Engineer: The target is an AhpC/TSA family protein from Alistipes: MKKVLLIWLLAAGFASAGATAQNIALGERVPELKIQTWLDNRQPEPAPTTYIEFFHSTNPACKTSLERLKEITGKSGTKLRVIVVTKEDPAKIAPLLRPYLSERISVGLNAEKSFTAFGVSYLPFGVLTDAKNRTLWMGNSLQINEKLIEQSTR

The starting binder is this nanobody: QVQLVESGGGLVQAGGSLRLSCAASGFTDPILDIYWYRQAPGKEREWVAAILIIINLIRYADSVKGRFTISRDNAKNTVYLQMNSLKPEDTAVYYCNVTTRSRSGIYEQYWGQGTQVTVSA

Backbone model:
């Protein structure tokens, strides 16, 4: 089973060279988010679907992605939660991220180990998971939308 | 009529100390964060010290750790920055800043007018 998957991934060759920098694969469980501290103590609410967003303030596209995710969560009701993770100093990042906090959006602080565990190599990057933390979709967060989420969760 | 008023700036020789105050008045929403920022001529504004009240976190920029101490006096509704072992590179306008959250969940930021600190060699 795993050997067959590895052979097929290797056979995809040079076209997937950028994808091999990431430590997750479709259908597999994501690494555990080991978040000890949540911005304003606002822990994630349960949801059948989770979008994990990797954020860094020095990339303007990350702010654009958050605006889009805020809109998406507003349309998705209780079916989707967003977990934004950051490795920047909480004192620097709190004012920037606090406007995005909601019942559907939480911010995990001090998440450098999560960036490493997911093998994050570009931003904005995100991972869509089901309730069992299995990867349904991953990629550039500017490409995520409600239709993609619905198609990925059927 | 929300106000933040900084005071305590001035001219001091290197190695000296100053204590900045930020008096807060007119706030009806809870204060969540308390910051000191500084801005040197020709440079971007940078944070110096912070209290994130909800998660009980006090943080300092690396350049001031061990020399500066942020504190608050809730009875006087005042925030302090004790600055010791001052260096010429600490020369800047110092601003206090607070973040509030309304009952409806709207976050607002408020800035003081700033107080000048000048550290002579």

Analyst: All structures and effects on binding here are a prediction model's presumably reasonable guesses, not measurements.

Engineer: Numbering sequentially along each chain, the first round makes Y35V in the binder's CDR1 and Q109K in its CDR3. What happens?

Analyst: The pair underperforms badly in silico. Binder Y35 rests against the target's helical residues A91 and P95 and hydrogen-bonds to the A91 backbone, while Q109 only grazes P95. The variant cannot be placed reliably. Valine lacks tyrosine's reach and hydroxyl, a plausible cause, though the lysine may contribute.

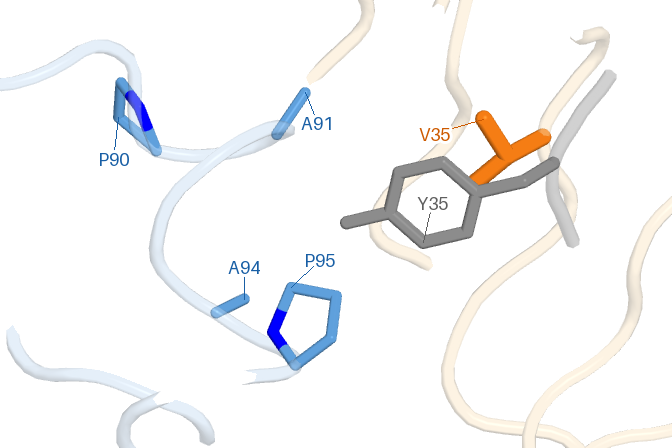
Binder Y35V, with the old side chain in gray, the new one in orange, and target P90, A91, A94 and P95 in blue. Throughout, dashed lines are the polar contacts of just the one model drawn; the text counts only contacts that most of the models share.

Engineer: What about R101N in CDR3?

Analyst: It performs about level with the running best, so it is not kept. Binder R101 forms a salt bridge with target D40 but also sits near the positive target R42. Asparagine makes no lasting contact, and binder Y107 loses its hydrogen bond to D40. Lost attraction and relieved repulsion may roughly cancel.

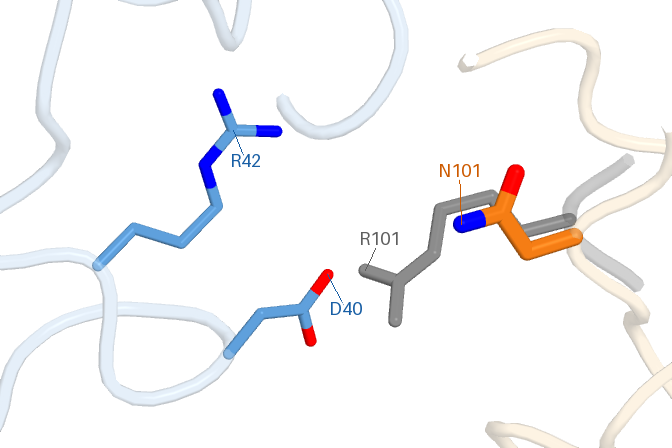
Binder R101N beside target D40 and R42.

Engineer: And A50S in CDR2 with Q109R?

Analyst: The modelled interface deteriorates sharply. Binder position 50 only brushes target A91 either way. R109 now lies against target P95, binder L32 gains contact with target R98, and binder D33 is no longer close to the like-charged target D40. These changes look harmless, so the contacts do not explain the decline.

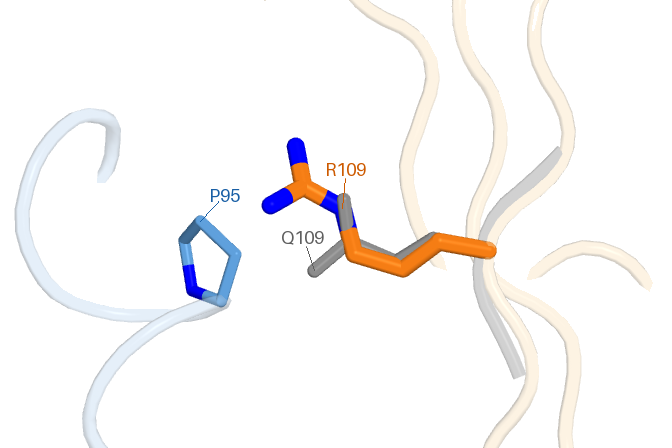
Binder Q109R next to target P95.

Engineer: How does I55K in CDR2 fare?

Analyst: It underperforms by a wide margin in silico. Binder I55 sits against target T37, and with lysine no dependable binding arrangement emerges. This spot probably prefers a branched hydrophobic side chain to a long, charged one.

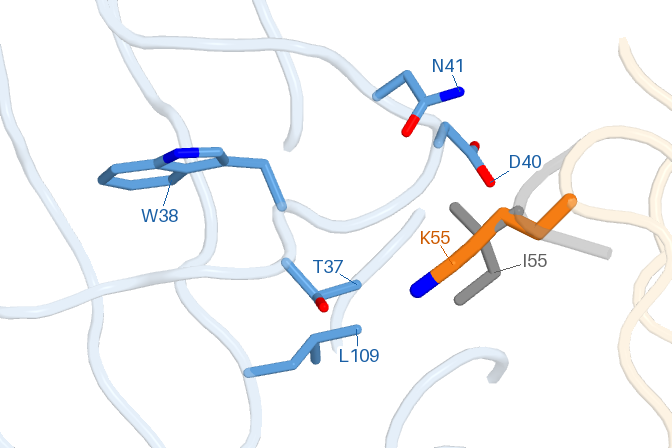
Binder I55K, overlaid on the earlier design's pose, near target T37, W38 and L109.

Engineer: What does D33G do in CDR1?

Analyst: The modelled interface deteriorates severely. Binder D33 makes a salt bridge with target R98, despite lying near the negative target D40. The glycine variant has no trustworthy placement. Removing the side chain takes a partner away from R98 and may also loosen the loop.

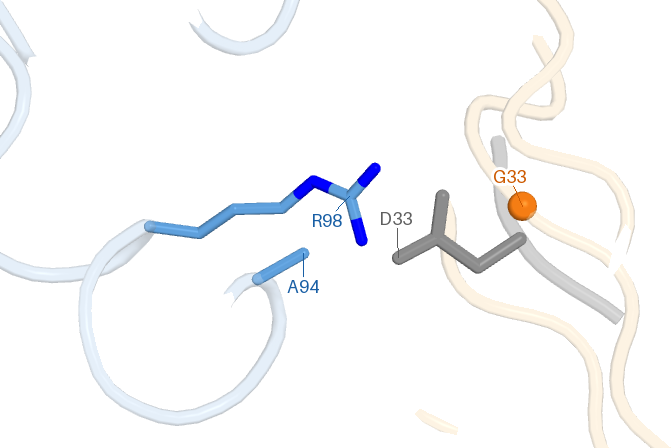
Binder D33G with target A94 and R98.

Engineer: And D33N at the same position?

Analyst: This also underperforms heavily in silico, leaving the complex unresolved. Asparagine is about the size of aspartate, but its neutral amide cannot form the salt bridge to target R98. Similar shape is apparently not enough here.

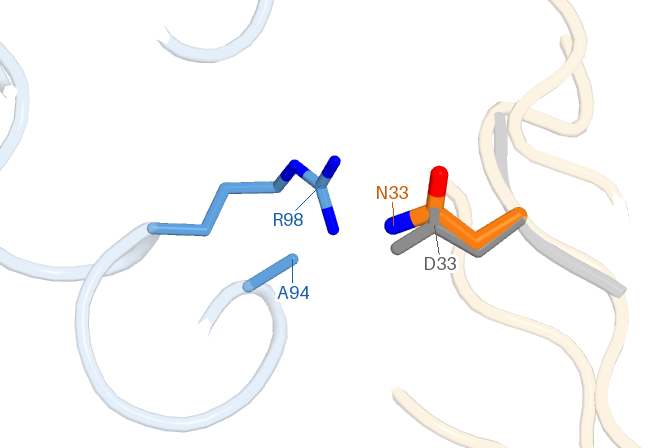
Binder D33N, superimposed on the earlier design's pose, beside target A94 and R98.

Engineer: Next come I54T in CDR2 and Y107F in CDR3. What is the result?

Analyst: Together they outperform the starting design in silico, and both enter the running best. Binder I54 touches target D40 and N41, with a backbone hydrogen bond to N41; threonine keeps only the D40 contact. F107 stays against target R98 but gives up tyrosine's hydrogen bond to D40. Those losses do not explain the gain. A small polar residue may suit the D40 loop, but neither substitution is tested alone.

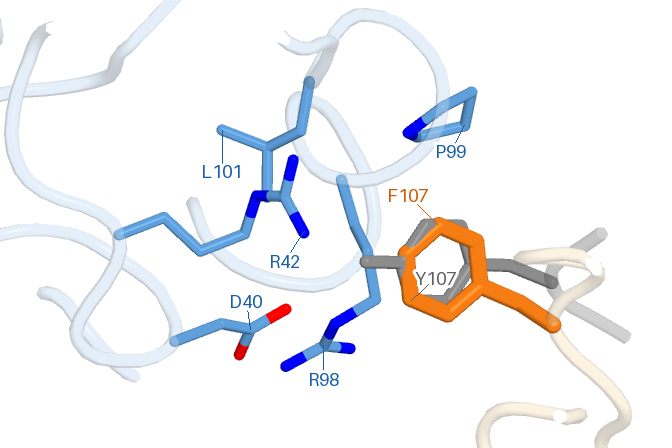
Binder Y107F among target D40, R42, R98, P99 and L101.

Engineer: What about L52W and I55T, both in CDR2?

Analyst: The modelled interface deteriorates greatly. Binder L52 covers target P90 and A91, and I55 meets target T37, but the variant finds no convincing position. Tryptophan may be too bulky against the helix, threonine may offer too little hydrophobic surface, or both.

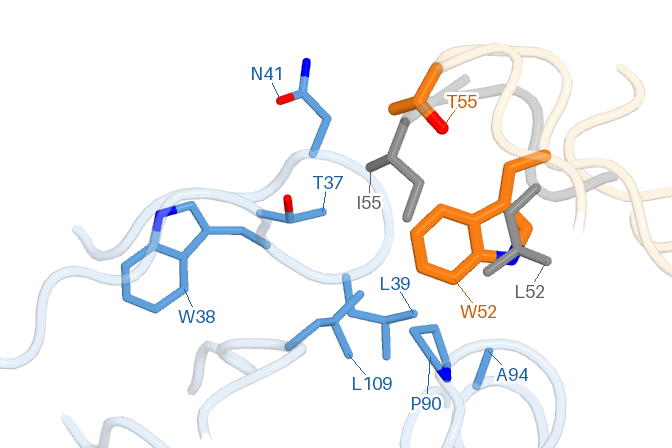
Binder L52W and I55T, overlaid on the earlier design's pose, near target T37, W38, P90 and A94.

Engineer: Suppose D33N is combined with R101F?

Analyst: That design strongly underperforms the running best in silico, and its placement is uncertain. Phenylalanine removes the binder's positive charge near target R42, but asparagine again forfeits the salt bridge to target R98. D33N alone is already damaging in the starting design, so it could account for this.

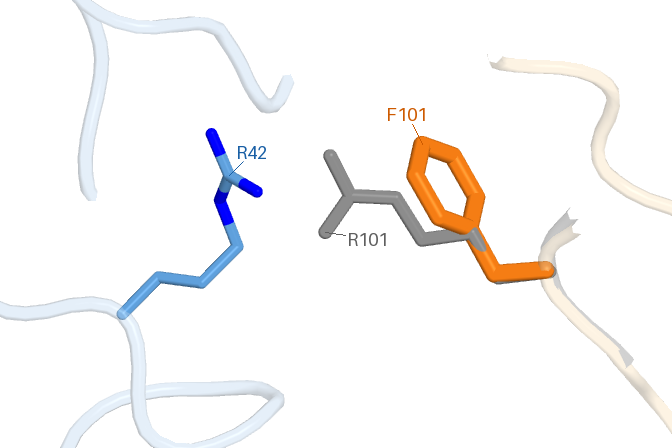
Binder R101F, laid onto the earlier design's pose, beside target R42.

Engineer: How does T54R compare?

Analyst: It underperforms in silico, so threonine stays. Both side chains lie against target D40, and arginine gains no salt bridge despite the opposite charge. The contacts give no clear cause, though confining a long, flexible side chain without a new bond may be costly.

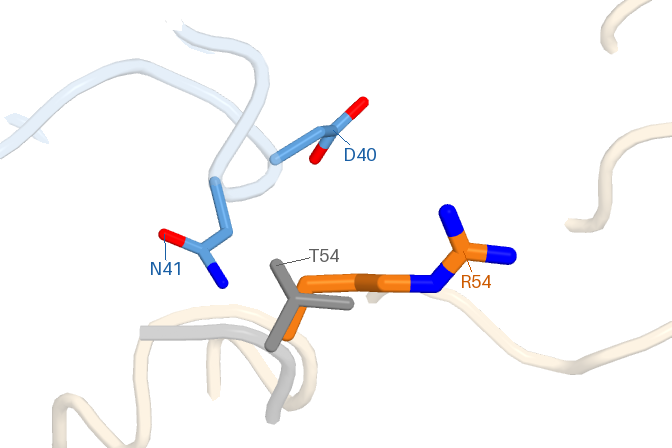
Binder T54R next to target D40 and N41.

Engineer: And R59H in CDR2?

Analyst: A large deterioration of the modelled interface follows. Binder R59 forms a salt bridge with target D89 and leans on A91. With histidine, no reliable complex is predicted. Being shorter and mostly neutral, it probably cannot replace that charge pairing.

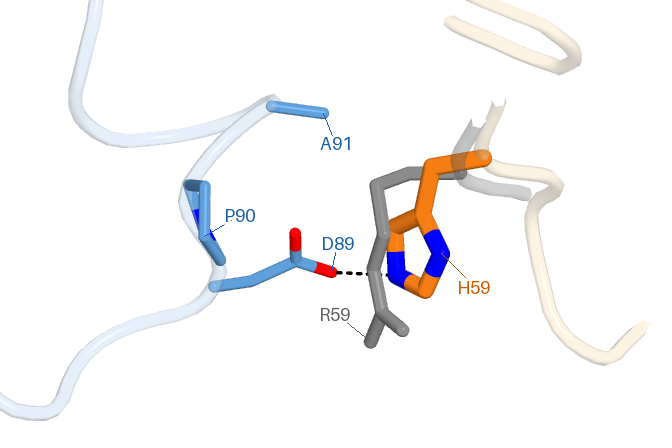
Binder R59H with target D89, P90 and A91.

Engineer: What comes of L52M together with T99Q in CDR3?

Analyst: The modelled interface improves, and both substitutions are carried forward. Binder M52 keeps leucine's contacts with target P90 and A91. Where T99 simply touches target R98, glutamine hydrogen-bonds to it and reaches P95. Binder T54 also gains a hydrogen bond to target D40 and a backbone one to N41. Glutamine's reach and methionine's flexibility may each help the fit, but their shares cannot be separated.

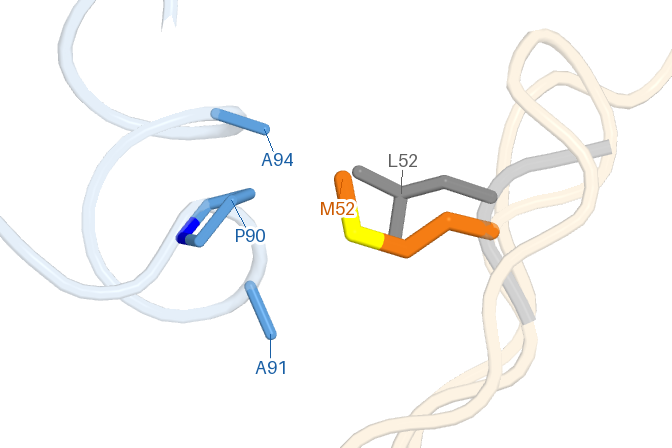
Binder L52M beside target P90, A91 and A94.

Engineer: What about L32A in CDR1 with R101K?

Analyst: In silico, the pair underperforms markedly. Binder L32 rests on target R98, which alanine scarcely reaches, and lysine keeps a positive charge near target R42. Binder Y35 loses its hydrogen bond to target A91 and T54 its packing against target D40, although R59 gains packing against target D89. The disturbance seems to spread beyond the substituted sites.

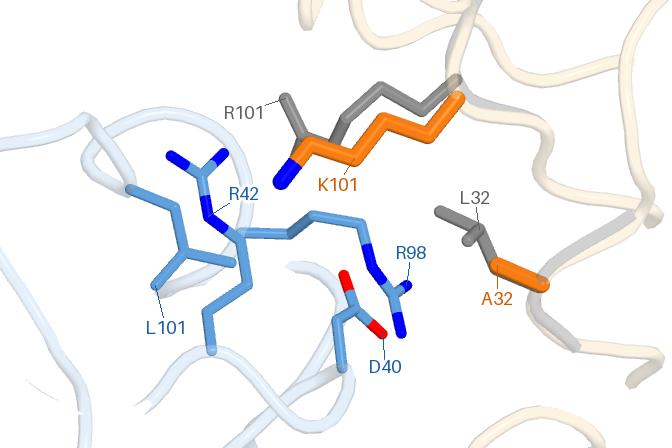
Binder R101K and L32A among target D40, R42, R98 and L101.

Engineer: How does D33S turn out?

Analyst: It outperforms the running best in silico and is kept. The salt bridge to target R98 becomes a hydrogen bond. Binder L32 gains contact with target D40, and R101 with target L101, while T54 loses its backbone hydrogen bond to target N41. So this design needs no charge at position 33. A compact hydroxyl may fit where glycine offers nothing and asparagine is too large, though those two are tested only in earlier designs.

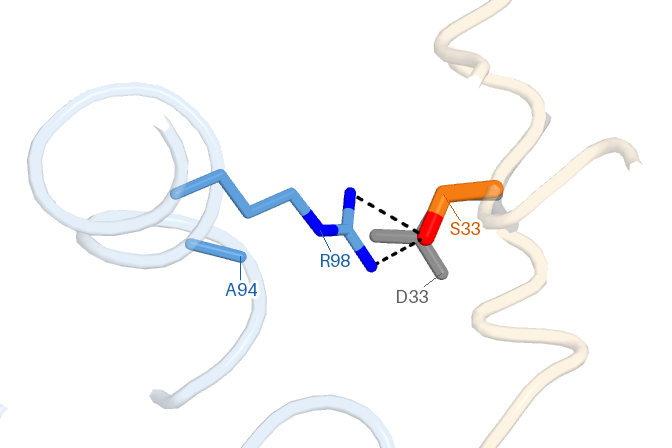
Binder D33S with target A94 and R98.

Engineer: And L32F with F107Y?

Analyst: The modelled interface deteriorates substantially. Binder L32 touches target D40 and R98, whereas phenylalanine keeps only D40. At binder position 107, tyrosine retains target R98 but loses P99. Binder R101 also loses its contact with target L101 and the salt bridge to D40 that it has in the running best. The larger side chains may crowd this region, though neither can be blamed alone.

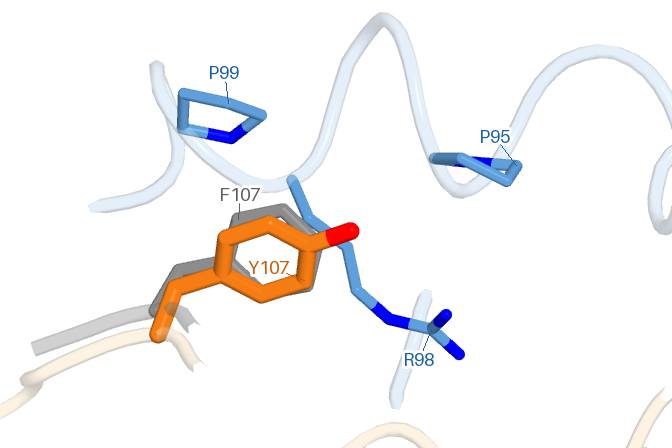
Binder F107Y near target P95, R98 and P99.

Engineer: What happens with R59K and Q99K?

Analyst: They underperform drastically in silico, with no credible placement. Binder R59 pairs with target D89, and Q99 touches target P95 and hydrogen-bonds to R98. Lysine at 59 preserves the charge but not arginine's broad hydrogen-bonding tip, while lysine at 99 could repel R98. Either might be responsible.

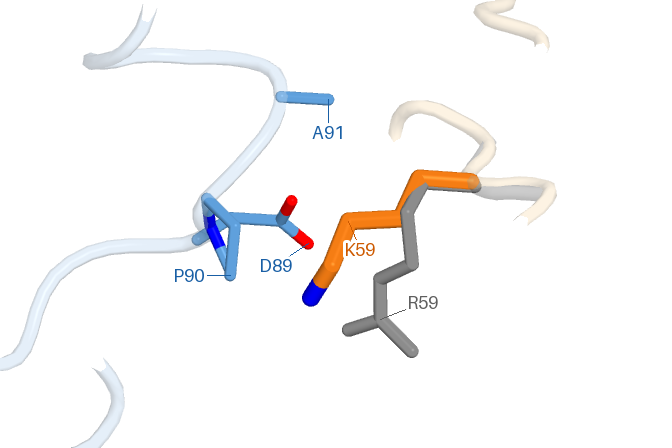
Binder R59K, overlaid on the earlier design's pose, beside target D89, P90 and A91.

Engineer: How about Y35N with I55K?

Analyst: Here the modelled interface deteriorates steeply, and the binder's position is unclear. Asparagine probably cannot reproduce Y35's packing and hydrogen bond at target A91. Lysine replaces the isoleucine against target T37, a substitution already harmful alone, so this round says little about Y35N itself.

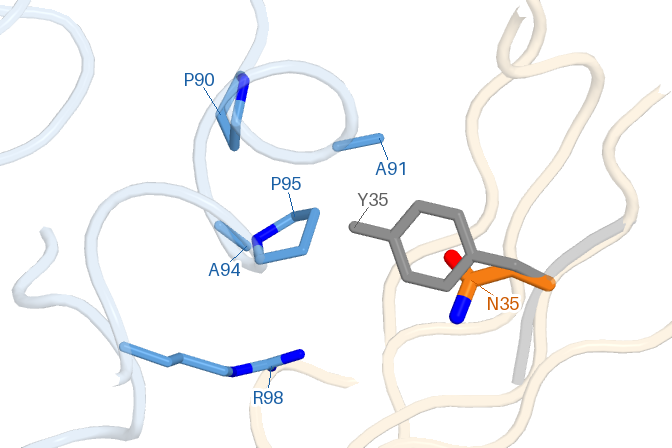
Binder Y35N, superimposed on the earlier design's pose, near target A91, A94 and P95.

Engineer: And A50L with T54F?

Analyst: The variant underperforms severely in silico and yields no dependable complex. Binder A50 only skims target A91, and there may be little room for leucine. Phenylalanine adds bulk and removes the hydroxyl of T54, which hydrogen-bonds to target D40. Crowding or lost polarity could each matter.

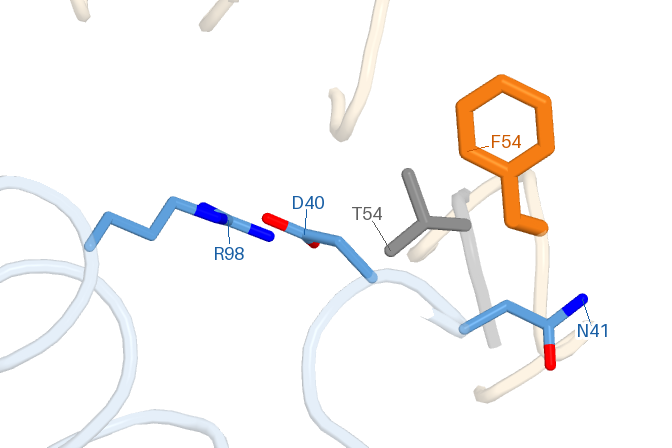
Binder T54F, laid onto the earlier design's pose, with target D40, N41 and R98.

Engineer: Which design is best overall?

Analyst: The one carrying D33S, L52M, I54T, T99Q and Y107F. It far outperforms the start in silico, and its interface is predicted with confidence: QVQLVESGGGLVQAGGSLRLSCAASGFTDPILSIYWYRQAPGKEREWVAAIMITINLIRYADSVKGRFTISRDNAKNTVYLQMNSLKPEDTAVYYCNVQTRSRSGIFEQYWGQGTQVTVSA

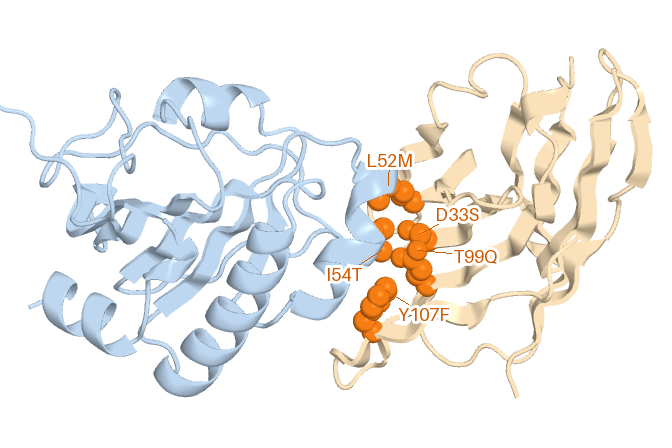
The whole final complex, with the target in pale blue, the binder in pale orange and side chains that differ from the start as orange spheres.

Engineer: What does this target want from a binder?

Analyst: The predictions favor surrounding target R98 with neutral partners: hydrogen bonds from binder S33 and Q99, and hydrophobic packing from L32 and F107. Along target D89 to K92, they favor arginine at binder position 59 for the salt bridge, tyrosine at 35 to reach the A91 backbone, and a moderately sized hydrophobic residue at 52. Framework W47 also lies against this stretch, though it is never varied.

At the target's T37 to R42 loop, they favor a small polar threonine at binder position 54 and hydrophobic isoleucine at 55. Binder R101 pairs with target D40, although replacing it with asparagine in the starting design changes little.

Single substitutions argue against glycine or asparagine at binder position 33, arginine at 54, lysine at 55 and histidine at 59. Paired substitutions suggest, less firmly, avoiding extra bulk at 50, 52 and 54, a smaller residue at 35, alanine or phenylalanine at 32, and a positive charge at 99 next to target R98.